Minibinder design against a Candidatus Campbellbacteria response regulatory domain-containing protein

Target sequence: MKEKEKNFVLVVDANEEILKLAKTKIKMFADDIKIIGETDVENARYIFDSCHESLKAVFVGSGIASFTIEDAREPATLGFIREIRESGWNKPLVGFSGNPDFGIQMYGAGCTRIFSHKGYMVEEIVEALRNHDVIDIPNKEESATR

Starting minibinder: SEEEEIERIVARLSTSVLERLIAILFEAMRRTLQSDDDDEDDEERDARFFAYLRLFRIVRRVLRKRRAQQ

The predicted pose of the binder on its target:
Amino acid sequence: MKEKEKNFVLVVDANEEILKLAKTKIKMFADDIKIIGETDVENARYIFDSCHESLKAVFVGSGIASFTIEDAREPATLGFIREIRESGWNKPLVGFSGNPDFGIQMYGAGCTRIFSHKGYMVEEIVEALRNHDVIDIPNKEESATR
Amino acid sequence: SEEEEIERIVARLSTSVLERLIAILFEAMRRTLQSDDDDEDDEERDARFFAYLRLFRIVRRVLRKRRAQQ
Repeated sequence: MKEKEKNFVLVVDANEEILKLAKTKIKMFADDIKIIGETDVENARYIFDSCHESLKAVFVGSGIASFTIEDAREPATLGFIREIRESGWNKPLVGFSGNPDFGIQMYGAGCTRIFSHKGYMVEEIVEALRNHDVIDIPNKEESATR
Repeated sequence: SEEEEIERIVARLSTSVLERLIAILFEAMRRTLQSDDDDEDDEERDARFFAYLRLFRIVRRVLRKRRAQQ
């Protein structure tokens, strides 16, 4: 019997080069992992809604392409992060941002963890799939004040 | 390119047809990833999923362009 489990991971980042690099490297290190890469948060939302039961993890960038950190108040993906957790989806949701303030916000919105060095994307994906315990989402009523 | 030709074909369909196609592709992507058919090769299933995803992206792009022109 062929291996039935594929580890599909949704990666959302405005920078297409990050997605290309991650796809190239994952083929070399973990051919059981398939990356669905999206640069558009609205497309990512559709894919999550369609496929979330089959996704093993979601990786979200901050979505800022060309602005300085001082020009933006929050990550462009913050609403998407909140929607994922409000739906009750409790698998790894990993944020990545070189802006520490955005990382704090993404963690507060429900990311399992944050990393900043995008060059380690593949290693972070493997870590999320192989060393992750399932983390229950806090009760919505108890977490609504966070 | 092949993608450009597919986009030209898709661009001739009505908005209502494209919205129905989005719903079909949504379900096709979901079912393909949930498939437990022992007779299907994993590589063939994955290729089918990414073909649906490619078409989904094209249809989304056409719909987005139309809405931006309104």

All structures and binding outcomes below came from computation, and none was measured.

Round 1 introduced the binder mutations I22R and F49N. I22, in helix 2, had rested against target Y46, and F49, in helix 3, against target I36 and C51. The pair was computed to be strongly unfavorable, and the binder could no longer be placed reliably. Losing hydrophobic contact on both helices was the likely cause.

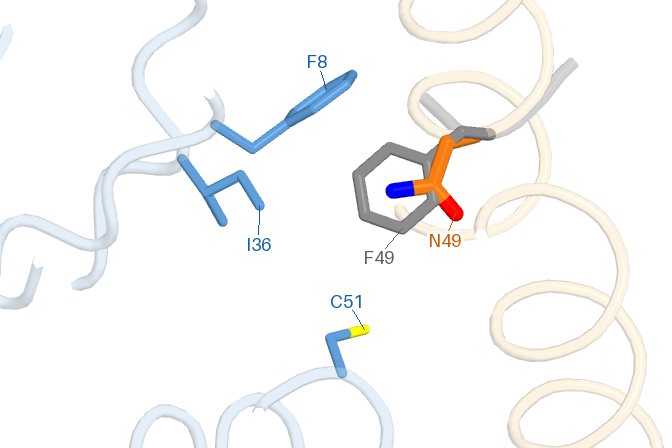
F49N near target F8, I36 and C51, overlaid on the earlier pose, with the old side chain gray, the new one orange and target residues blue. Throughout, dashed lines are the polar contacts of just the one model drawn; the text follows the consensus of the predictions, so the two can differ.

Round 2 combined D42S and R64K in helix 3. D42 had grazed target K4 and K6, while R64 had a salt bridge to target D40 and a hydrogen bond to N43. The result was computed to be favorable, and this became the parent sequence. S42 hydrogen-bonded to target E3, and K64 kept the D40 bridge. A small, uncharged donor may have suited the acidic E3 better than aspartate, though neither mutation was tested alone.

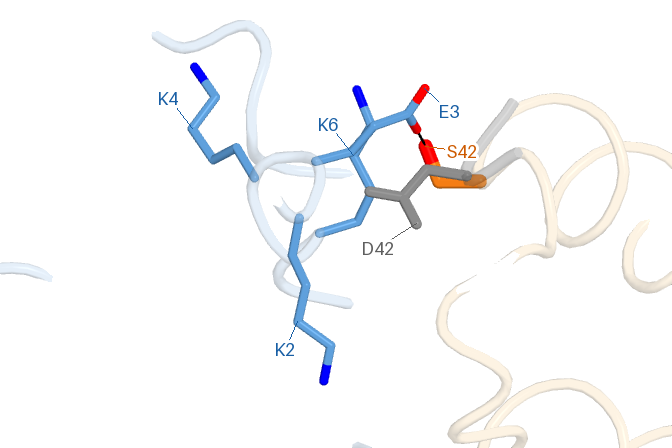
D42S beside target K2, E3, K4 and K6.

Round 3 tried L33K and D46G. L33, in helix 2, had nestled among target F8, C51 and S54, and D46, in helix 3, had brushed target K6, F8 and K34. Together they were computed to be highly unfavorable. No dependable pose emerged, perhaps because lysine put a charge into a largely nonpolar patch while glycine loosened helix 3.

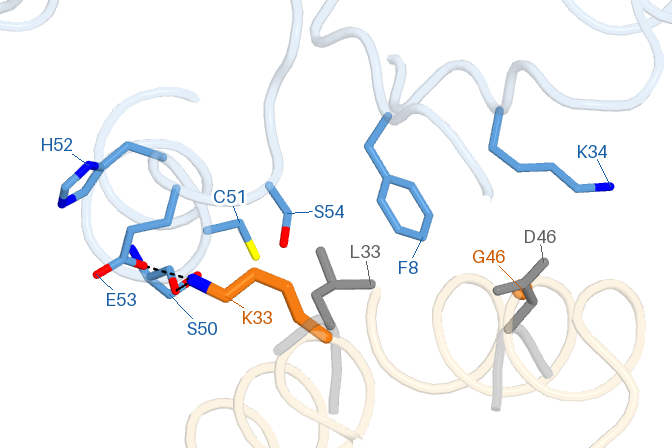
L33K and D46G with target F8, K34 and S50 through S54.

In round 4, E43D and R60A shortened two helix 3 side chains. E43 had formed a salt bridge with target K6, and R60 had lain against target N43 and Y46, hydrogen-bonding to N43. This variant was computed to be markedly unfavorable. D43 made no lasting contact and A60 only skimmed target N43, suggesting that both lacked the necessary reach.

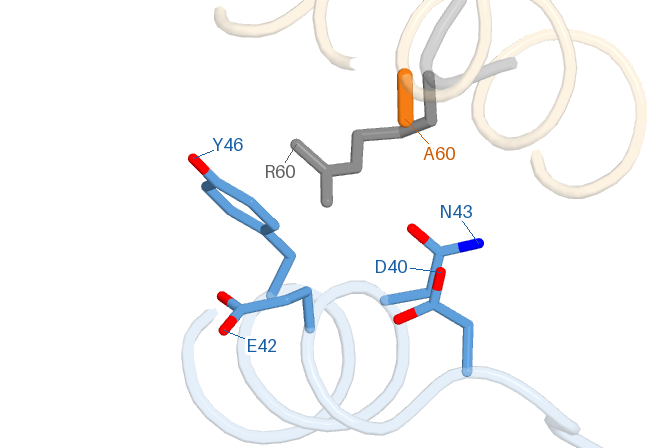
R60A facing target D40, E42, N43 and Y46.

Round 5 paired D36Q with R45F. The loop residue D36 had no persistent target contact, and R45, in helix 3, only grazed target K6. The mutations were computed to be strongly unfavorable and left the pose uncertain. Such marginal contacts did not explain the loss.

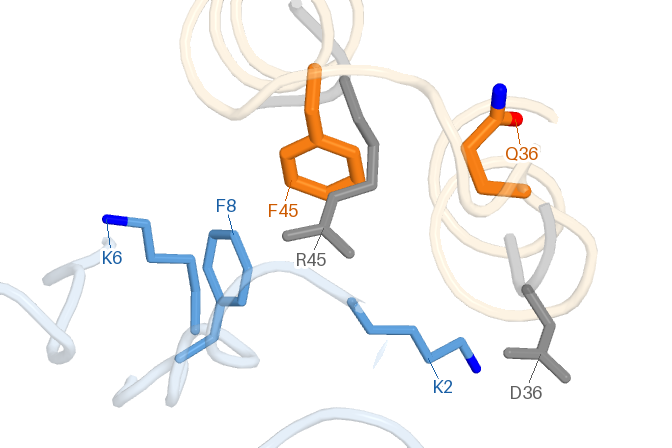
R45F and D36Q, overlaid on the earlier pose, with target K2, K6 and F8.

Round 6 made R57H and K64E in helix 3. R57 had a salt bridge to target E38 and a hydrogen bond to the G37 backbone, despite lying near the positive K23, and K64 was paired with target D40. The outcome was computed to be very unfavorable. H57 hydrogen-bonded to E38, but both salt bridges were gone and E64 sat near the like-charged target E42. Binder M29 gained contact with target I47, while binder I22 and F26 lost contacts at Y46, D49 and S50. Removing positive charge opposite these acidic residues probably shifted the binder.

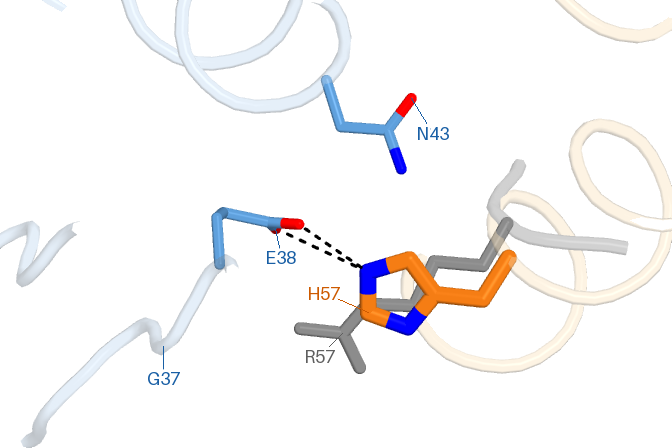
R57H with target G37, E38 and N43.

Round 7 brought S1G, at a terminus with no steady target contact, and R60M, replacing the arginine that met target N43 and Y46. The combination was computed to be favorable and became the new parent sequence. G1 stayed clear of the target, while M60 gave up the N43 hydrogen bond and lay across target E42, N43 and Y46. Its long, nonpolar side chain plausibly fitted well beside the tyrosine ring, although its effect was not separated from that of S1G.

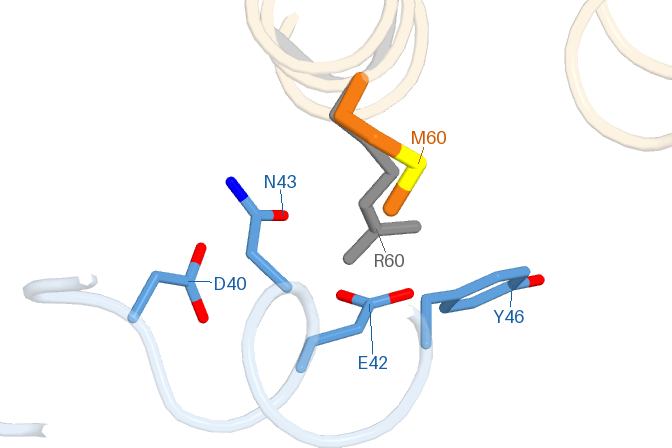
R60M against target D40, E42, N43 and Y46.

Round 8 tested R45H and R57E. R45 had brushed target K6 and F8, and R57 had engaged target G37 and E38. Binding was computed to be far less favorable, with no reliable placement of the binder. A glutamate facing target E38 would be expected to turn attraction into repulsion.

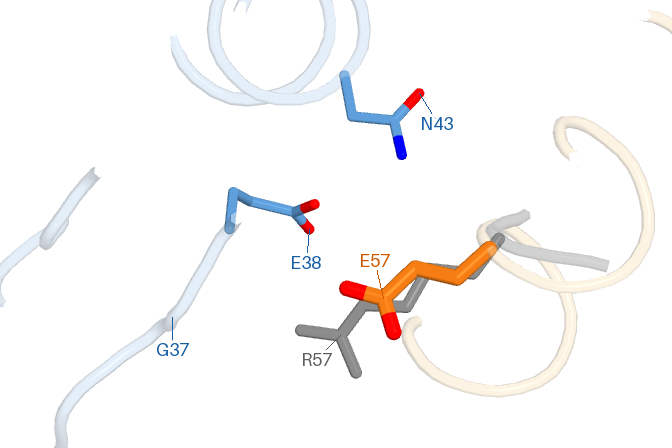
R57E near target G37, E38 and N43.

In round 9, I22K replaced the isoleucine against target Y46, and R57T the arginine that bonded to target G37 and E38. These were computed to be strongly unfavorable, and the pose was unresolved. Threonine was probably too short to replace the arginine's bonds, and lysine may have been a poorer neighbor for the tyrosine.

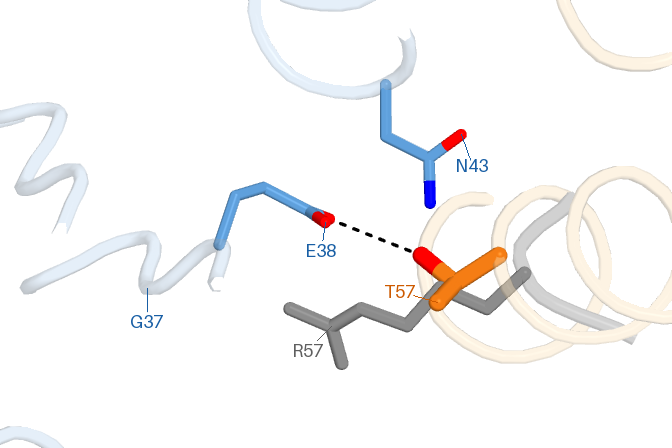
R57T near target G37, E38 and N43.

Round 10 applied D41S and S42Q where the loop entered helix 3. D41 had no stable target contact, and S42 by now only grazed target K4 and K6. The change was computed to be roughly neutral, so the parent sequence stayed. S41 brushed target K4, while Q42 lay against target E5 and hydrogen-bonded to its backbone. This edge of the interface seemed to accept different uncharged polar residues.

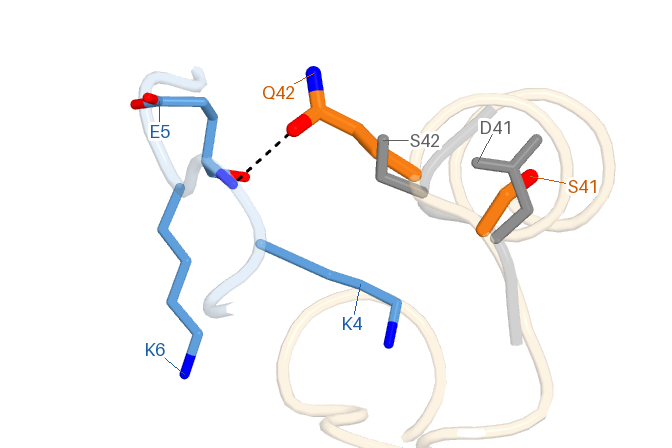
S42Q and D41S beside target K4, E5 and K6.

Round 11 combined F26A and D46I. F26, in helix 2, had covered target D49 and S50, with a backbone hydrogen bond to S50, and D46 had lightly touched target K6, F8 and K34. The pair was computed to be about neutral and was not kept. A26 scarcely reached S50, while I46 settled against K6 and K34. Binder R30 lost its hydrogen bond to target S50, F49 its contact with C51, and F50 its contact with F8. The new isoleucine contacts may have offset these losses.

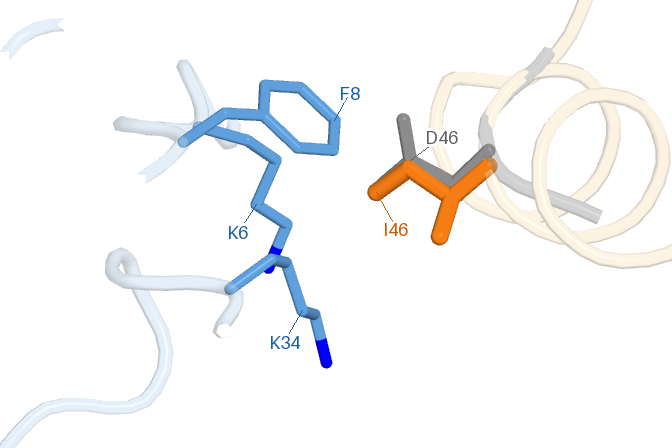
D46I with target K6, F8 and K34.

Round 12 used L33V and R57A, trimming the leucine among target F8, C51 and S54 and the arginine at target G37 and E38. The variant was computed to be highly unfavorable and had no trustworthy pose. Valine may have underfilled its patch, and alanine could make none of the arginine's side-chain bonds.

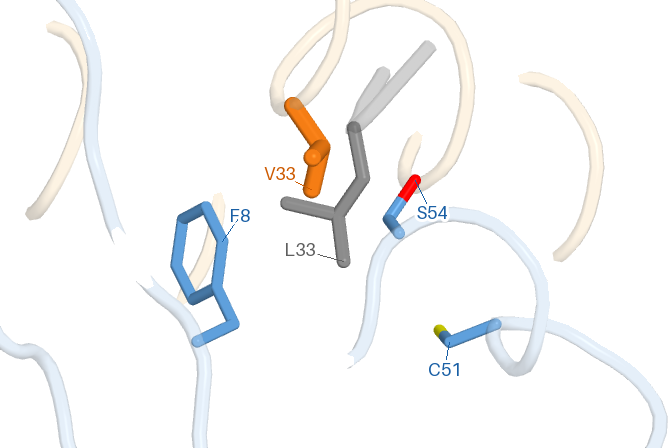
L33V near target F8, C51 and S54.

Round 13 introduced F26K and F50N. F26 had lain over target D49 and S50, and F50, in helix 3, against target F8 and K34. They were computed to be essentially neutral, leaving the parent sequence in place. K26 retained the contacts of F26 and also reached target Y46, but N50 made no lasting contact. Binder R30 again lost its S50 hydrogen bond, and F49 its C51 contact. Neither aromatic ring appeared indispensable.

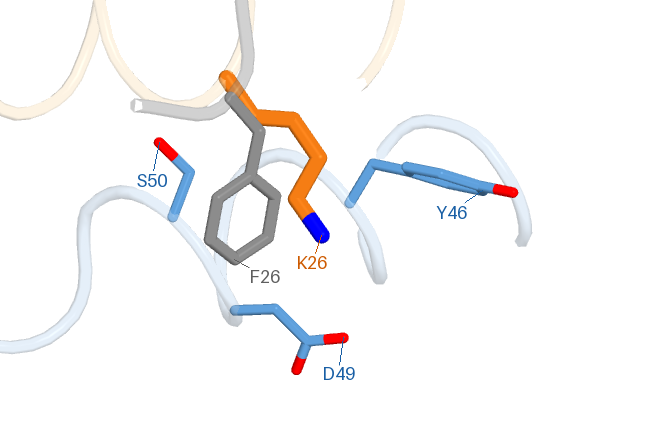
F26K against target Y46, D49 and S50.

Round 14 made D46N and R67W. D46 had skimmed target K6, F8 and K34, while R67, near the end of helix 3, had a salt bridge to target E42. The result was computed to be strongly unfavorable. N46 rested against K6, but W67 found no steady partner, and binder M60 also lost contact with E42. The missing salt bridge was a plausible cause, since it may have held that end of the helix down.

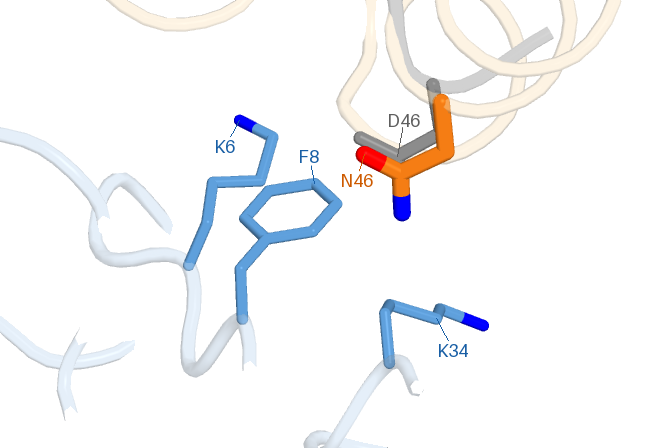
D46N with target K6, F8 and K34.

Round 15 tried R30Y and F50D. R30, in helix 2, had contacted target S50 and made a backbone hydrogen bond with it, and F50 had met target F8 and K34. This pair was computed to be very unfavorable, and the binder's position became uncertain. Since asparagine had been tolerated at binder position 50, the aspartate's charge near target F8 or the bulky tyrosine seemed likelier causes than loss of the ring.

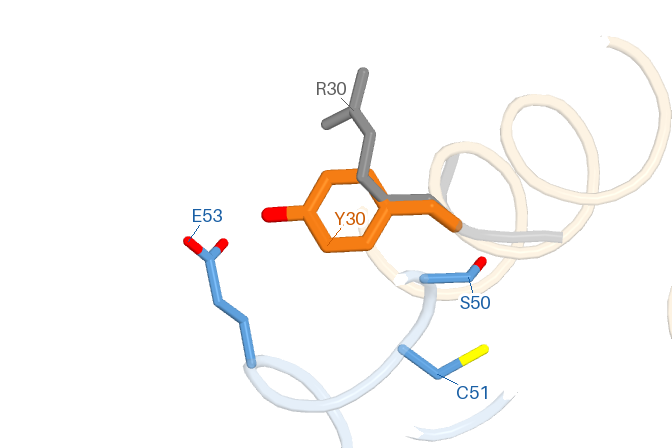
R30Y, overlaid on the earlier pose, near target S50, C51 and E53.

In round 16, Q34E was combined with R57E. Q34, in helix 2, had hydrogen-bonded to target E53, and R57 to the target G37 backbone alongside its E38 salt bridge. The mutations were computed to be sharply unfavorable. E34 sat near E53 and E57 pressed against E38, so repulsion probably acted at both sites. Binder R30 also lost its hydrogen bond to target S50, and M60 its contact with N43.

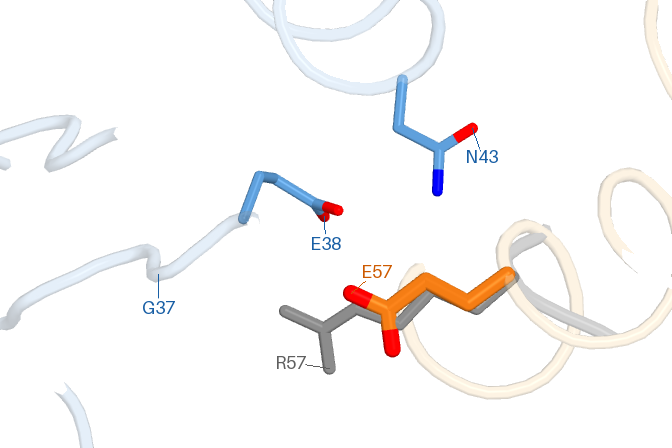
R57E with target G37, E38 and N43.

Round 17 paired F26S with M60K. F26 had covered target D49 and S50, and M60 had spanned target E42, N43 and Y46. Binding was computed to be much less favorable. S26 only brushed Y46 and S50, while K60 formed a salt bridge with E42 and stayed against N43 and Y46. Binder R30 and K64 lost hydrogen bonds to target S50 and N43, and F49 lost contact with C51. The new bridge apparently could not compensate for the looser fit.

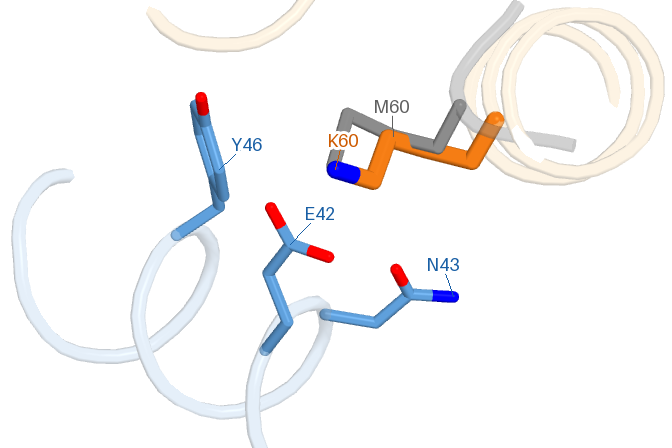
M60K facing target E42, N43 and Y46.

Round 18 made F50Y and F56R in helix 3. F50 had contacted target F8 and K34, and F56 had lain across target N43, Y46 and I47. The variant was computed to be strongly unfavorable, with no dependable pose. Placing a charge against the nonpolar Y46 and I47 surface was a likely cause, though the tyrosine may have contributed.

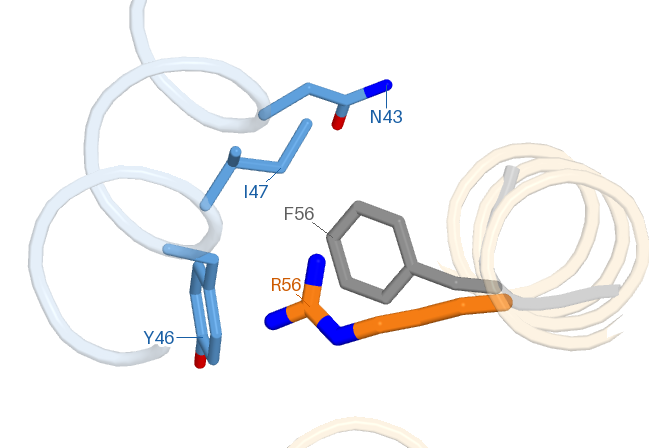
F56R, overlaid on the earlier pose, near target N43, Y46 and I47.

The best design was the parent sequence from round 7, carrying S1G, D42S, R60M and R64K. It was computed to be favorable relative to the start, and its interface was predicted with confidence.

Final sequence: GEEEEIERIVARLSTSVLERLIAILFEAMRRTLQSDDDDEDSEERDARFFAYLRLFRIVMRVLKKRRAQQ

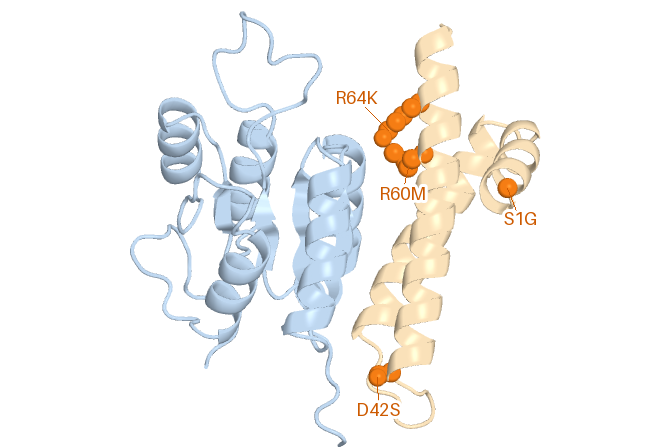
The final complex, with the target pale blue, the binder pale orange and side chains that differ from the start as orange spheres.

Because mutations always came in pairs, preferences at single positions remained inferences. The predictions favored a hydrophobic core, with binder L33 and F49 covering target F8, I36 and C51, and binder I22, L53 and F56 covering target Y46 and I47. Beside this core, they favored the long, nonpolar methionine at binder position 60.

At the rim, they favored positive binder side chains facing target acids: R57 at E38, K64 at D40 and R67 at E42. Every variant that replaced R57 was computed to be strongly unfavorable. The uncharged Q34 suited target E53, and binder E43 had paired with target K6. Binder positions 26, 41, 42, 46 and 50 tolerated some substitutions, though none of those improved on the final design. The predictions argued against charged or smaller residues in the core, shortening the salt-bridging side chains, and placing acids opposite target E38, E42 or E53.